Target, a helix-turn-helix domain protein from Eubacteriales (possibly a single domain): MKNVNNATNNIENNEAINNATELKIPRMVPIQTVADECGFSYKTLWKMCKENQIVYIKAGNKYLINFDKFIEFLNTGVQE

Starting nanobody: QVQLVESGGGVVQPGRSLRLSCAASGFTFVVLSEGWYRQAPGKQRELVARIYLFTGTPNYADSVKGRFTISRDNSKNTMYLQMNSLKPEDTAVYYCAAKDYRPYSPPKIYWGQGTQVTVSS

In silico complex, binder last:
């Protein structure tokens, strides 16, 4: 959810119905970190990014993969 | 809670084989990889073999390539290390480990208690 909270000194993003102030910041990691953690080749992950199969951003010339969305993708997108 | 229990260690002569088992129980969110590490007296714990659960891909330390094989039986939630052509330098405490995904956080590593492997004449 976008931060829609009430005051400038408000604790970070309180989703309207939650009383918690926890921020859930996704782990944005280089392709190589995903390769090291999950065992996919760099080329496979790079192709997934180029084909918009997974959530990433480009920071200059580097791809940064949303690791949390990547795990979610693997658990839901590969079910058969 | 996650528990990892090793078995299969022992004392063997050089050139013989052993098979280590690591039975996992308890709840994990998503296991990314499992592996075997070893620690000889006076040395740092080192990776021996790892298997990535999403791809089934194994990875081995150079010192054990061609002699050791890691495998997993998903129906039993058990990981194995087949150790062939054992050498005295393989003598160590062997630990199984699992790397568990944690949302919004670096993964957490769980360790077994260790099992002694001794290779001596």
């Amino acid at each position: 959810m976008k931060n829609v909270n009430n005051a400038t000194n408000n604790i970070e993003n309180n989703e309207a119905i939650n009383n918690a102030t926890e921020l859930k910041i996704p782990r944005m990691v280089p392709i190589q970190t995903v390769a090291d953690e999950c065992g996919f080749s760099y080329k496979t992950l790079w192709k997934m990014c180029k084909e918009n199969q997974i959530v990433y951003i480009k920071a200059g010339n580097k791809y940064l993969i949303n690791f949390d969305k990547f795990i979610e993708f693997l658990n839901t997108g590969v079910q058969e | 809670q996650v528990q990892l229990v090793e078995s299969g260690g022992g004392v063997v002569q050089p050139g013989r084989s052993l098979r280590l088992s690591c039975a996992a129980s308890g709840f994990t969110f998503v296991v990314l990889s499992e592996g075997w590490y070893r620690q000889a007296p006076g040395k740092q714990r080192e990776l021996v073999a790892r298997i990535y659960l999403f791809t089934g891909t194994p990875n081995y330390a150079d010192s054990v390539k061609g002699r050791f094989t890691i495998s997993r039986d998903n129906s039993k939630n058990t990981m194995y290390l087949q150790m062939n052509s054992l050498k005295p330098e393989d003598t160590a405490v062997y630990y199984c480990a699992a790397k568990d995904y944690r949302p919004y956080s670096p993964p957490k590593i769980y360790w077994g208690q260790g099992t002694q492997v001794t290779v001596s004449s």

The site combines helical target residues (Asp36 to Cys38, Phe67, Asp68, Ile71, Leu74, Asn75) with loop residues (Lys24 to Arg27, Gly39, Phe40). The nanobody meets it with all three binding loops, CDR1 to CDR3. Numbering is sequential along each chain and follows no antibody scheme.

All structures and outcomes here are computed predictions, not laboratory measurements. Each trial makes substitutions in the best binder so far, called the reference, and is compared with it.

## Trial 1: Y101F and Y104E

In CDR3, Tyr101 lies against target Phe67, Asp68 and Ile71 and hydrogen-bonds to Asp68. Tyr104 touches target Lys24 to Pro26 and Asp68, with a backbone hydrogen bond to the last. Against the reference, the pair likely loses heavily on binding. The variant cannot be placed reliably on the target. Removing a hydroxyl and adding an acid near Asp68 could both contribute.

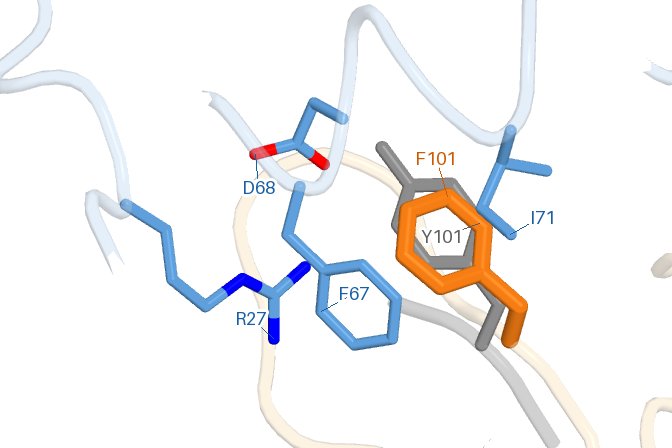
Y101F beside target Arg27, Phe67, Asp68 and Ile71, with the old side chain gray, the new one orange and the target blue. Only one of the repeated predictions is pictured each time, with dashes for its possible hydrogen bonds; the description keeps to bonds found in a majority of the models.

## Trial 2: Y52N

Tyr52 in CDR2 rests along target Asp36 to Gly39 and hydrogen-bonds to the Asp36 backbone. With Y52N, the nanobody is predicted to bind far worse. No dependable arrangement of the complex emerges. Asparagine is probably too short to replace either the ring or its hydroxyl.

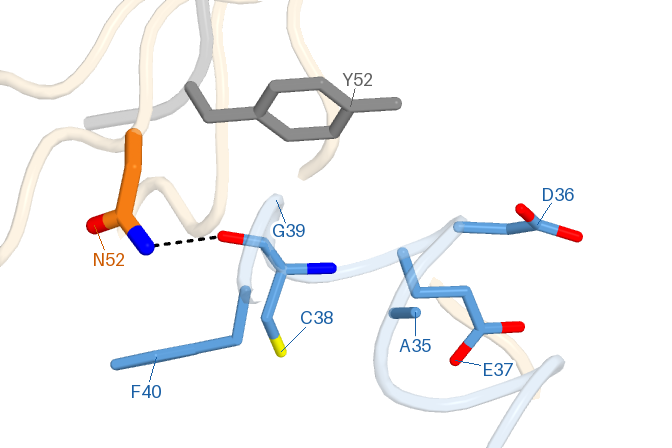
Y52N beside target Ala35 to Phe40.

## Trial 3: P107N

Pro107 in CDR3 sits against target Glu37. When P107N is modeled, the complex is destabilized. Asn107 hydrogen-bonds to target Arg27 and Glu37, and binder Arg102 and Ser105 gain backbone hydrogen bonds to Arg27. These gains do not explain the loss, though proline's rigidity may help shape the loop.

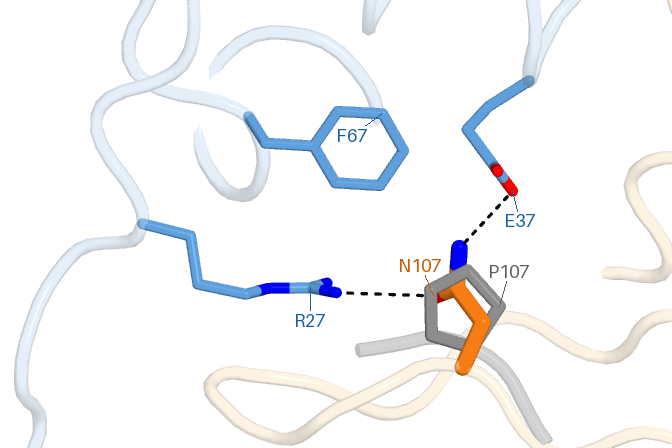
P107N near target Arg27, Glu37 and Phe67, with the old binder laid onto the new pose.

## Trial 4: V30N

Val30 in CDR1 touches target Ile71. In the prediction, V30N seems to help binding. Asn30 trades that contact for a hydrogen bond to target Asn75, and binder Pro106 settles against target Arg27. An amide plausibly suits a position within reach of another amide. V30N is carried forward in the new reference.

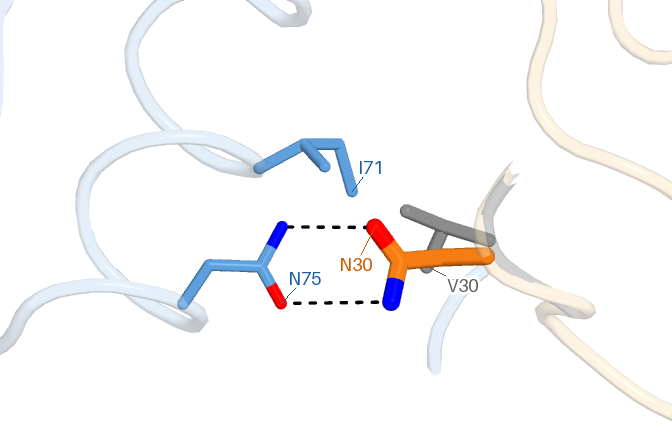
V30N beside target Ile71 and Asn75.

## Trial 5: Y52F and F54A

Binder Tyr52 bonds to the target's Asp36 backbone, while Phe54 contacts target Phe40 and Leu74. The doubly substituted form is expected to perform worse than the reference. Phe52 still covers target Glu37 to Gly39 but loses Asp36, and Ala54 reaches only Phe40. The missing hydrogen bond, the smaller nonpolar surface or both may be responsible.

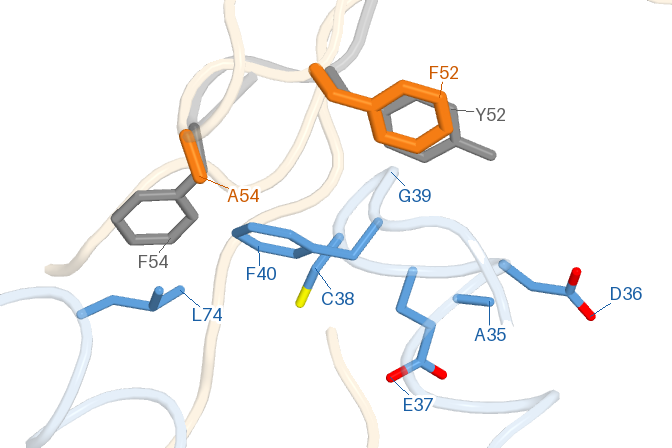
Y52F and F54A with target Ala35 to Phe40 and Leu74.

## Trial 6: T55Y

Thr55 in CDR2 leans on target Phe40. Against the reference, T55Y likely loses on binding. Tyr55 keeps that contact, but binder Phe54 no longer touches Phe40, which suggests that the added ring crowds its neighbor.

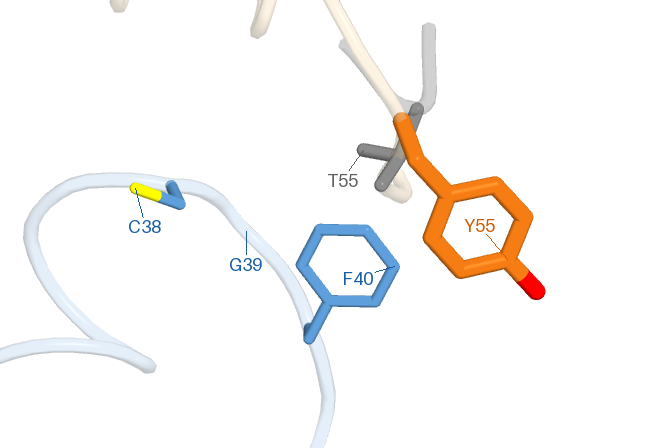
T55Y beside target Cys38, Gly39 and Phe40.

## Trial 7: R102L

Arg102 in CDR3 only grazes target Asp68. With R102L, predicted binding ends up about the same, and the reference stands. Leucine makes equally marginal contact, so the arginine's charge apparently adds little despite the nearby acid.

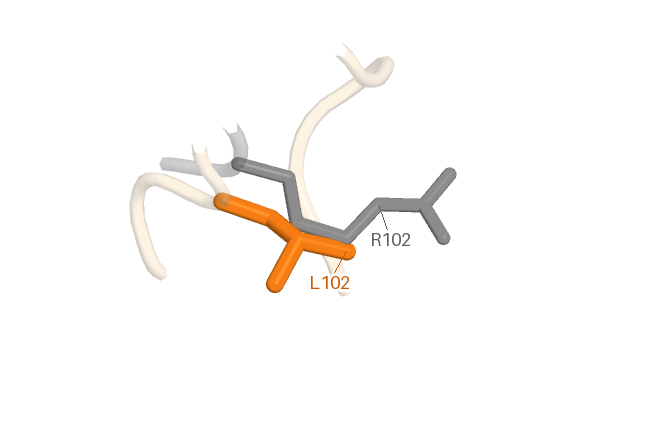
R102L, with no target residue close enough to draw.

## Trial 8: Y52G and Y101V

Binder Tyr52 covers target Asp36 to Gly39, and Tyr101 covers target Phe67, Asp68 and Ile71, each with a hydrogen bond. When both substitutions are modeled, the complex is greatly destabilized. Its geometry is too uncertain to assign contacts. Losing both rings probably removes support from two parts of the site, in shares that cannot be separated.

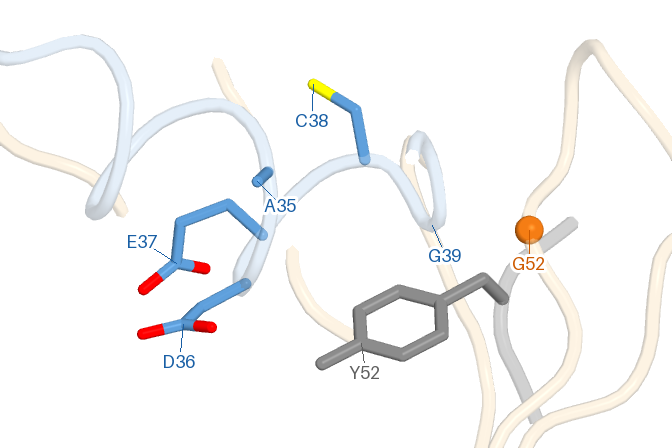
Y52G beside target Ala35 to Gly39.

## Trial 9: Y104G

In the reference, Tyr104 touches target Lys24 and Asp68 and makes a backbone hydrogen bond to Asp68. Y104G seems to hurt computed binding. Glycine keeps the bond but loses the packing. Binder Lys99 gains a salt bridge to target Glu37, while Pro107 loses contact with it. The ring evidently supplies something the backbone cannot, and glycine may also loosen the loop.

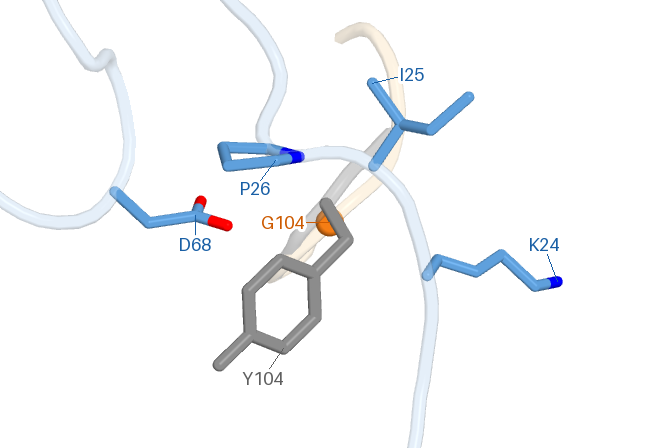
Y104G beside target Lys24, Ile25, Pro26 and Asp68.

## Trial 10: R50N

Arg50 in CDR2 makes glancing contact with target Asp36. The R50N form is predicted to perform on a par with the reference and is not kept. Asn50 has no persistent partner on the target, so the original contact was probably dispensable.

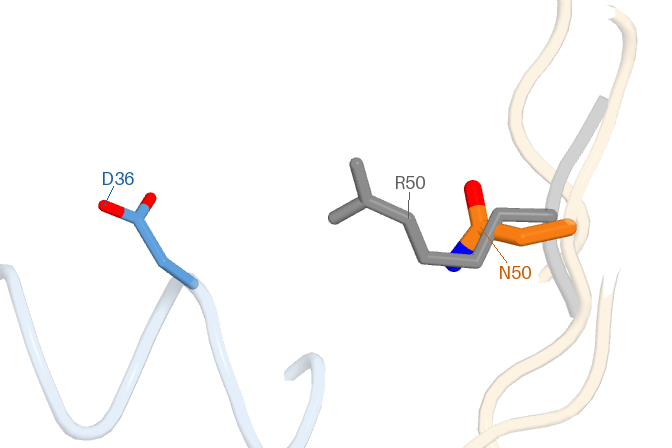
R50N near target Asp36.

## Trial 11: Y101D

Binder Tyr101 fits against target Phe67, Asp68 and Ile71, hydrogen-bonding to Asp68. Y101D likely loses on binding by a wide margin. Asp101 instead forms a salt bridge with target Arg27, which also gains backbone hydrogen bonds from binder Arg102 and Ser105. Binder Lys99 pairs with target Glu37, while Pro106 and Pro107 lose their target contacts. The new polar links apparently cannot replace a ring seated on nonpolar surface.

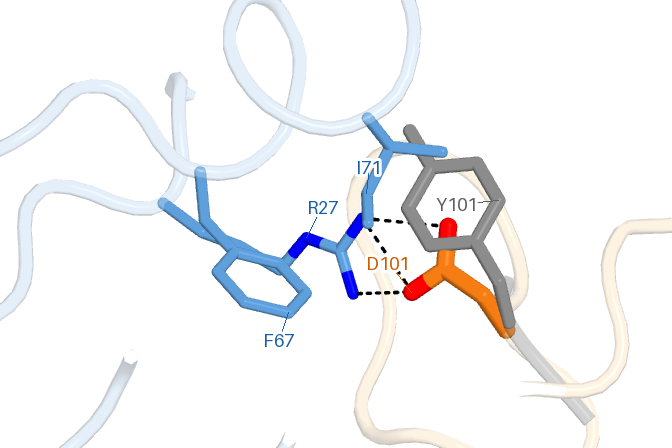
Y101D near target Arg27, Phe67 and Ile71, with the old binder laid onto the new pose.

## Trial 12: P58I and I109D

Neither Pro58 in CDR2 nor Ile109 in CDR3 has lasting contact with the target. With both substitutions, the nanobody is predicted to bind better, and the pair joins the reference. The new residues also stay off the target. Elsewhere, binder Thr57 gains a hydrogen bond to the target's Gly39 backbone, Phe54 exchanges target Phe40 for Asn75, and Tyr101 loses its packing against target Asp68 but keeps the hydrogen bond. Removing proline may let CDR2 adjust, but neither substitution can be credited alone.

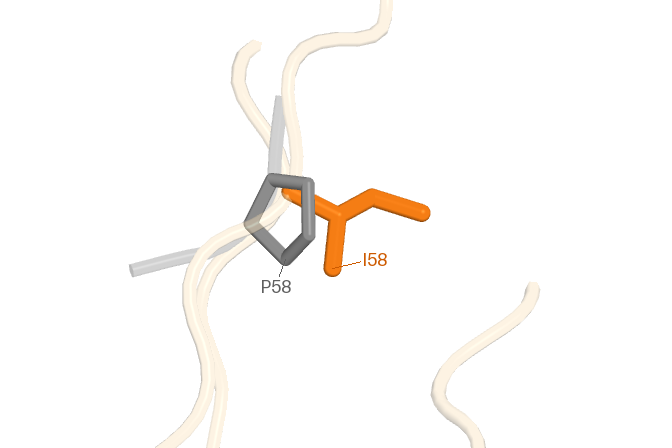
P58I, with no target residue close enough to draw.

## Trial 13: E34M

Glu34 in CDR1 makes no consistent target contact. When E34M is modeled, the stability of the complex is essentially unaffected, and the reference stands. Met34 likewise has no target partner. Binder Thr55 gains a hydrogen bond to the target's Gly39 backbone, without evident benefit.

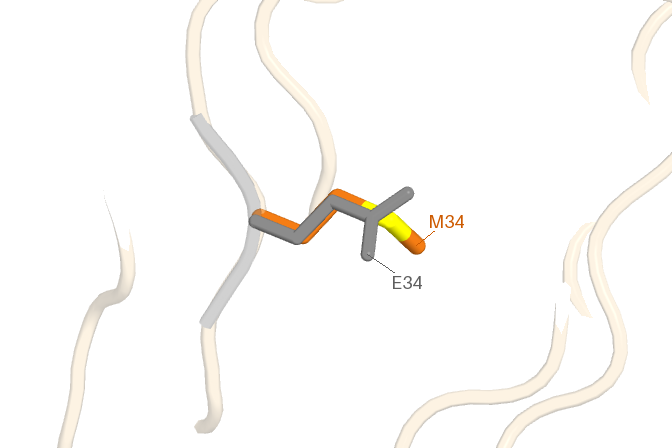
E34M, with no target residue in drawing range.

## Trial 14: Y52H and Y101V

Binder Tyr52 lies along target Asp36 to Gly39 and Tyr101 against target Phe67 and Ile71, with hydrogen bonds to Asp36 and Asp68 respectively. The pair seems to hurt predicted binding severely. No trustworthy placement results. Histidine is aromatic but lacks tyrosine's reach, and valine offers neither ring nor hydroxyl, so either could contribute.

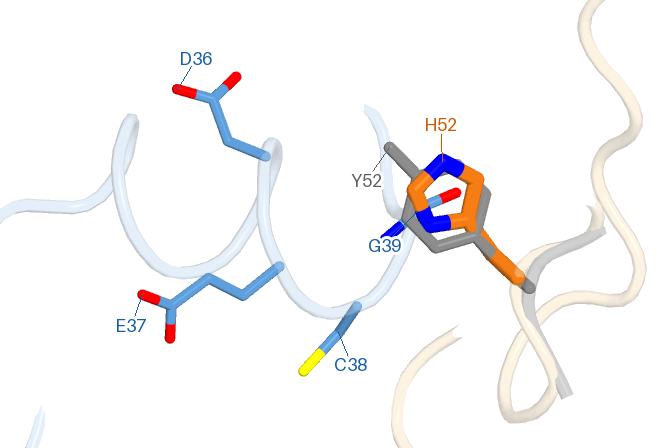
Y52H beside target Asp36 to Gly39, with the variant laid onto the earlier design's pose.

## Trial 15: Y52K and T55E

Binder Tyr52 spans target Asp36 to Gly39, and Thr55 touches target Phe40. This form is expected to perform far worse than the reference. The nanobody shifts on the target. Lys52 keeps the bond to the Asp36 backbone but packs only against Cys38 and Gly39. Glu55 touches target Gly39 and Phe40 and bonds to the Phe40 backbone, while binder Phe54 loses target Asn75. Charged groups may be costly to draw out of water here, although the two effects are not isolated.

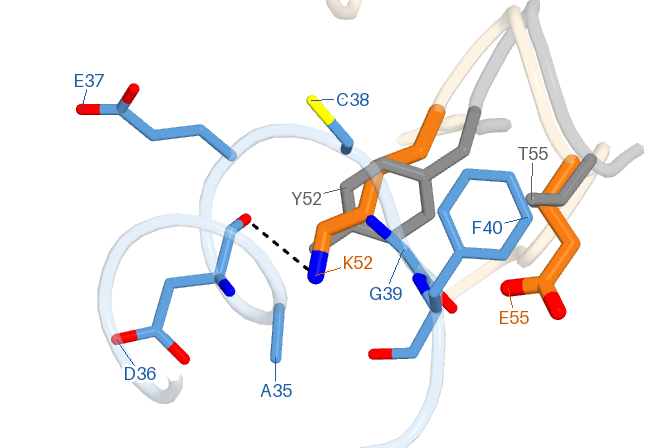
Y52K and T55E beside target Ala35 to Phe40.

## Trial 16: Y52W

Binder Tyr52 combines ring packing with a hydrogen bond to the target's Asp36 backbone. Against the reference, Y52W likely loses on binding. Trp52 covers target Glu37 to Gly39 but loses Asp36. Binder Leu32 also leaves target Phe67, and Thr57 loses its bond to target Gly39. The larger ring probably fits less closely, and it lacks the hydroxyl.

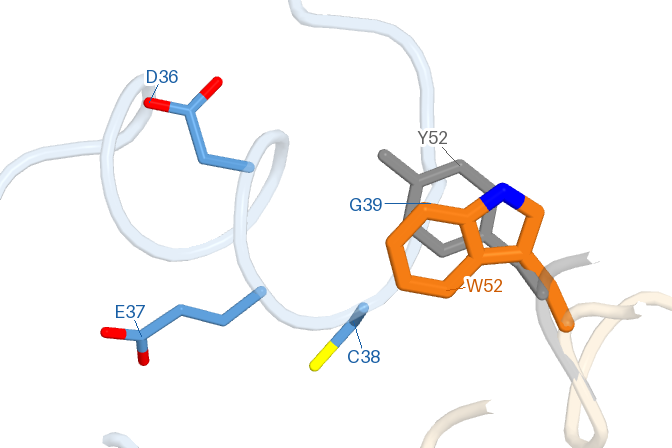
Y52W beside target Asp36 to Gly39.

## Trial 17: D100E

Asp100 in CDR3 has no regular partner on the target. With D100E, predicted binding ends up better, and the variant becomes the reference. Glu100 also stays off the target, but neighboring Tyr101 regains its packing against target Asp68. The benefit is presumably indirect, with the longer side chain letting the loop settle differently.

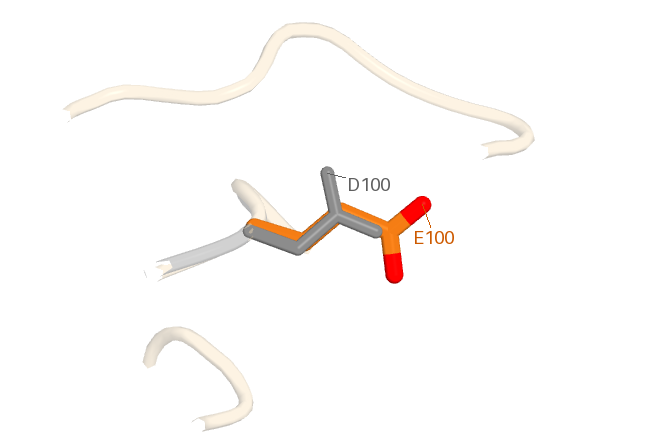
D100E, with no target residue close enough to draw.

## Trial 18: Y104D

Binder Tyr104 rests on target Lys24 and Asp68, with a backbone hydrogen bond to the latter. When Y104D is modeled, the complex is destabilized. Asp104 retains the bond but loses the packing and places a negative charge near Asp68. Repulsion may contribute, but glycine also fares worse here, so the missing ring is the likely common cause.

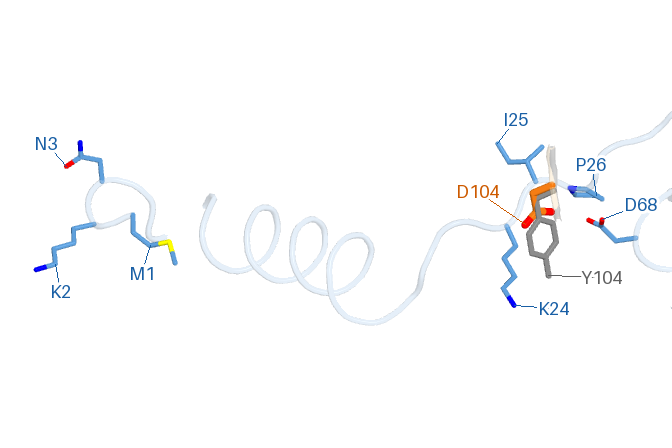
Y104D with target Met1 to Asn3, Lys24 to Pro26 and Asp68.

## The resulting design

The best design overall carries V30N, P58I, D100E and I109D: QVQLVESGGGVVQPGRSLRLSCAASGFTFNVLSEGWYRQAPGKQRELVARIYLFTGTINYADSVKGRFTISRDNSKNTMYLQMNSLKPEDTAVYYCAAKEYRPYSPPKDYWGQGTQVTVSS

It is predicted to bind far better than the starting nanobody, and its interface is modeled with confidence.

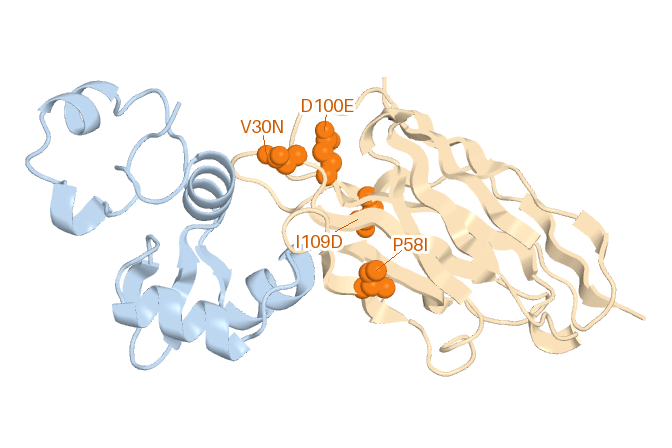
The whole final complex, with the target pale blue, the binder pale orange and side chains that differ from the start as orange spheres.

The predictions favor a binder built around three tyrosines. Tyr52 covers target Asp36 to Gly39 and bonds to the backbone there. Tyr101 sets its ring on target Phe67 and Ile71 while bonding to Asp68. Tyr104 adds packing against target Lys24 and Asp68 to a backbone hydrogen bond.

Around these, the favored design has an amide at position 30 for target Asn75, nonpolar Leu32 for target Phe67, and Phe54 for target Ile71 and Leu74. Small, polar Thr55 and Thr57 meet the target's Gly39 backbone, and Pro106 and Pro107 rest against target Arg27 and Glu37. Binder positions 34, 50 and 102 each tolerate the one substitution tried, while residues off the interface can still help, as D100E and the P58I and I109D pair suggest.

The predictions disfavor replacing the tyrosines, even with tryptophan at 52, as well as placing acids at 101 or 104, a bulky ring at 55 or asparagine at 107. In these variants, extra hydrogen bonds and salt bridges do not make up for the loss of a well-seated ring.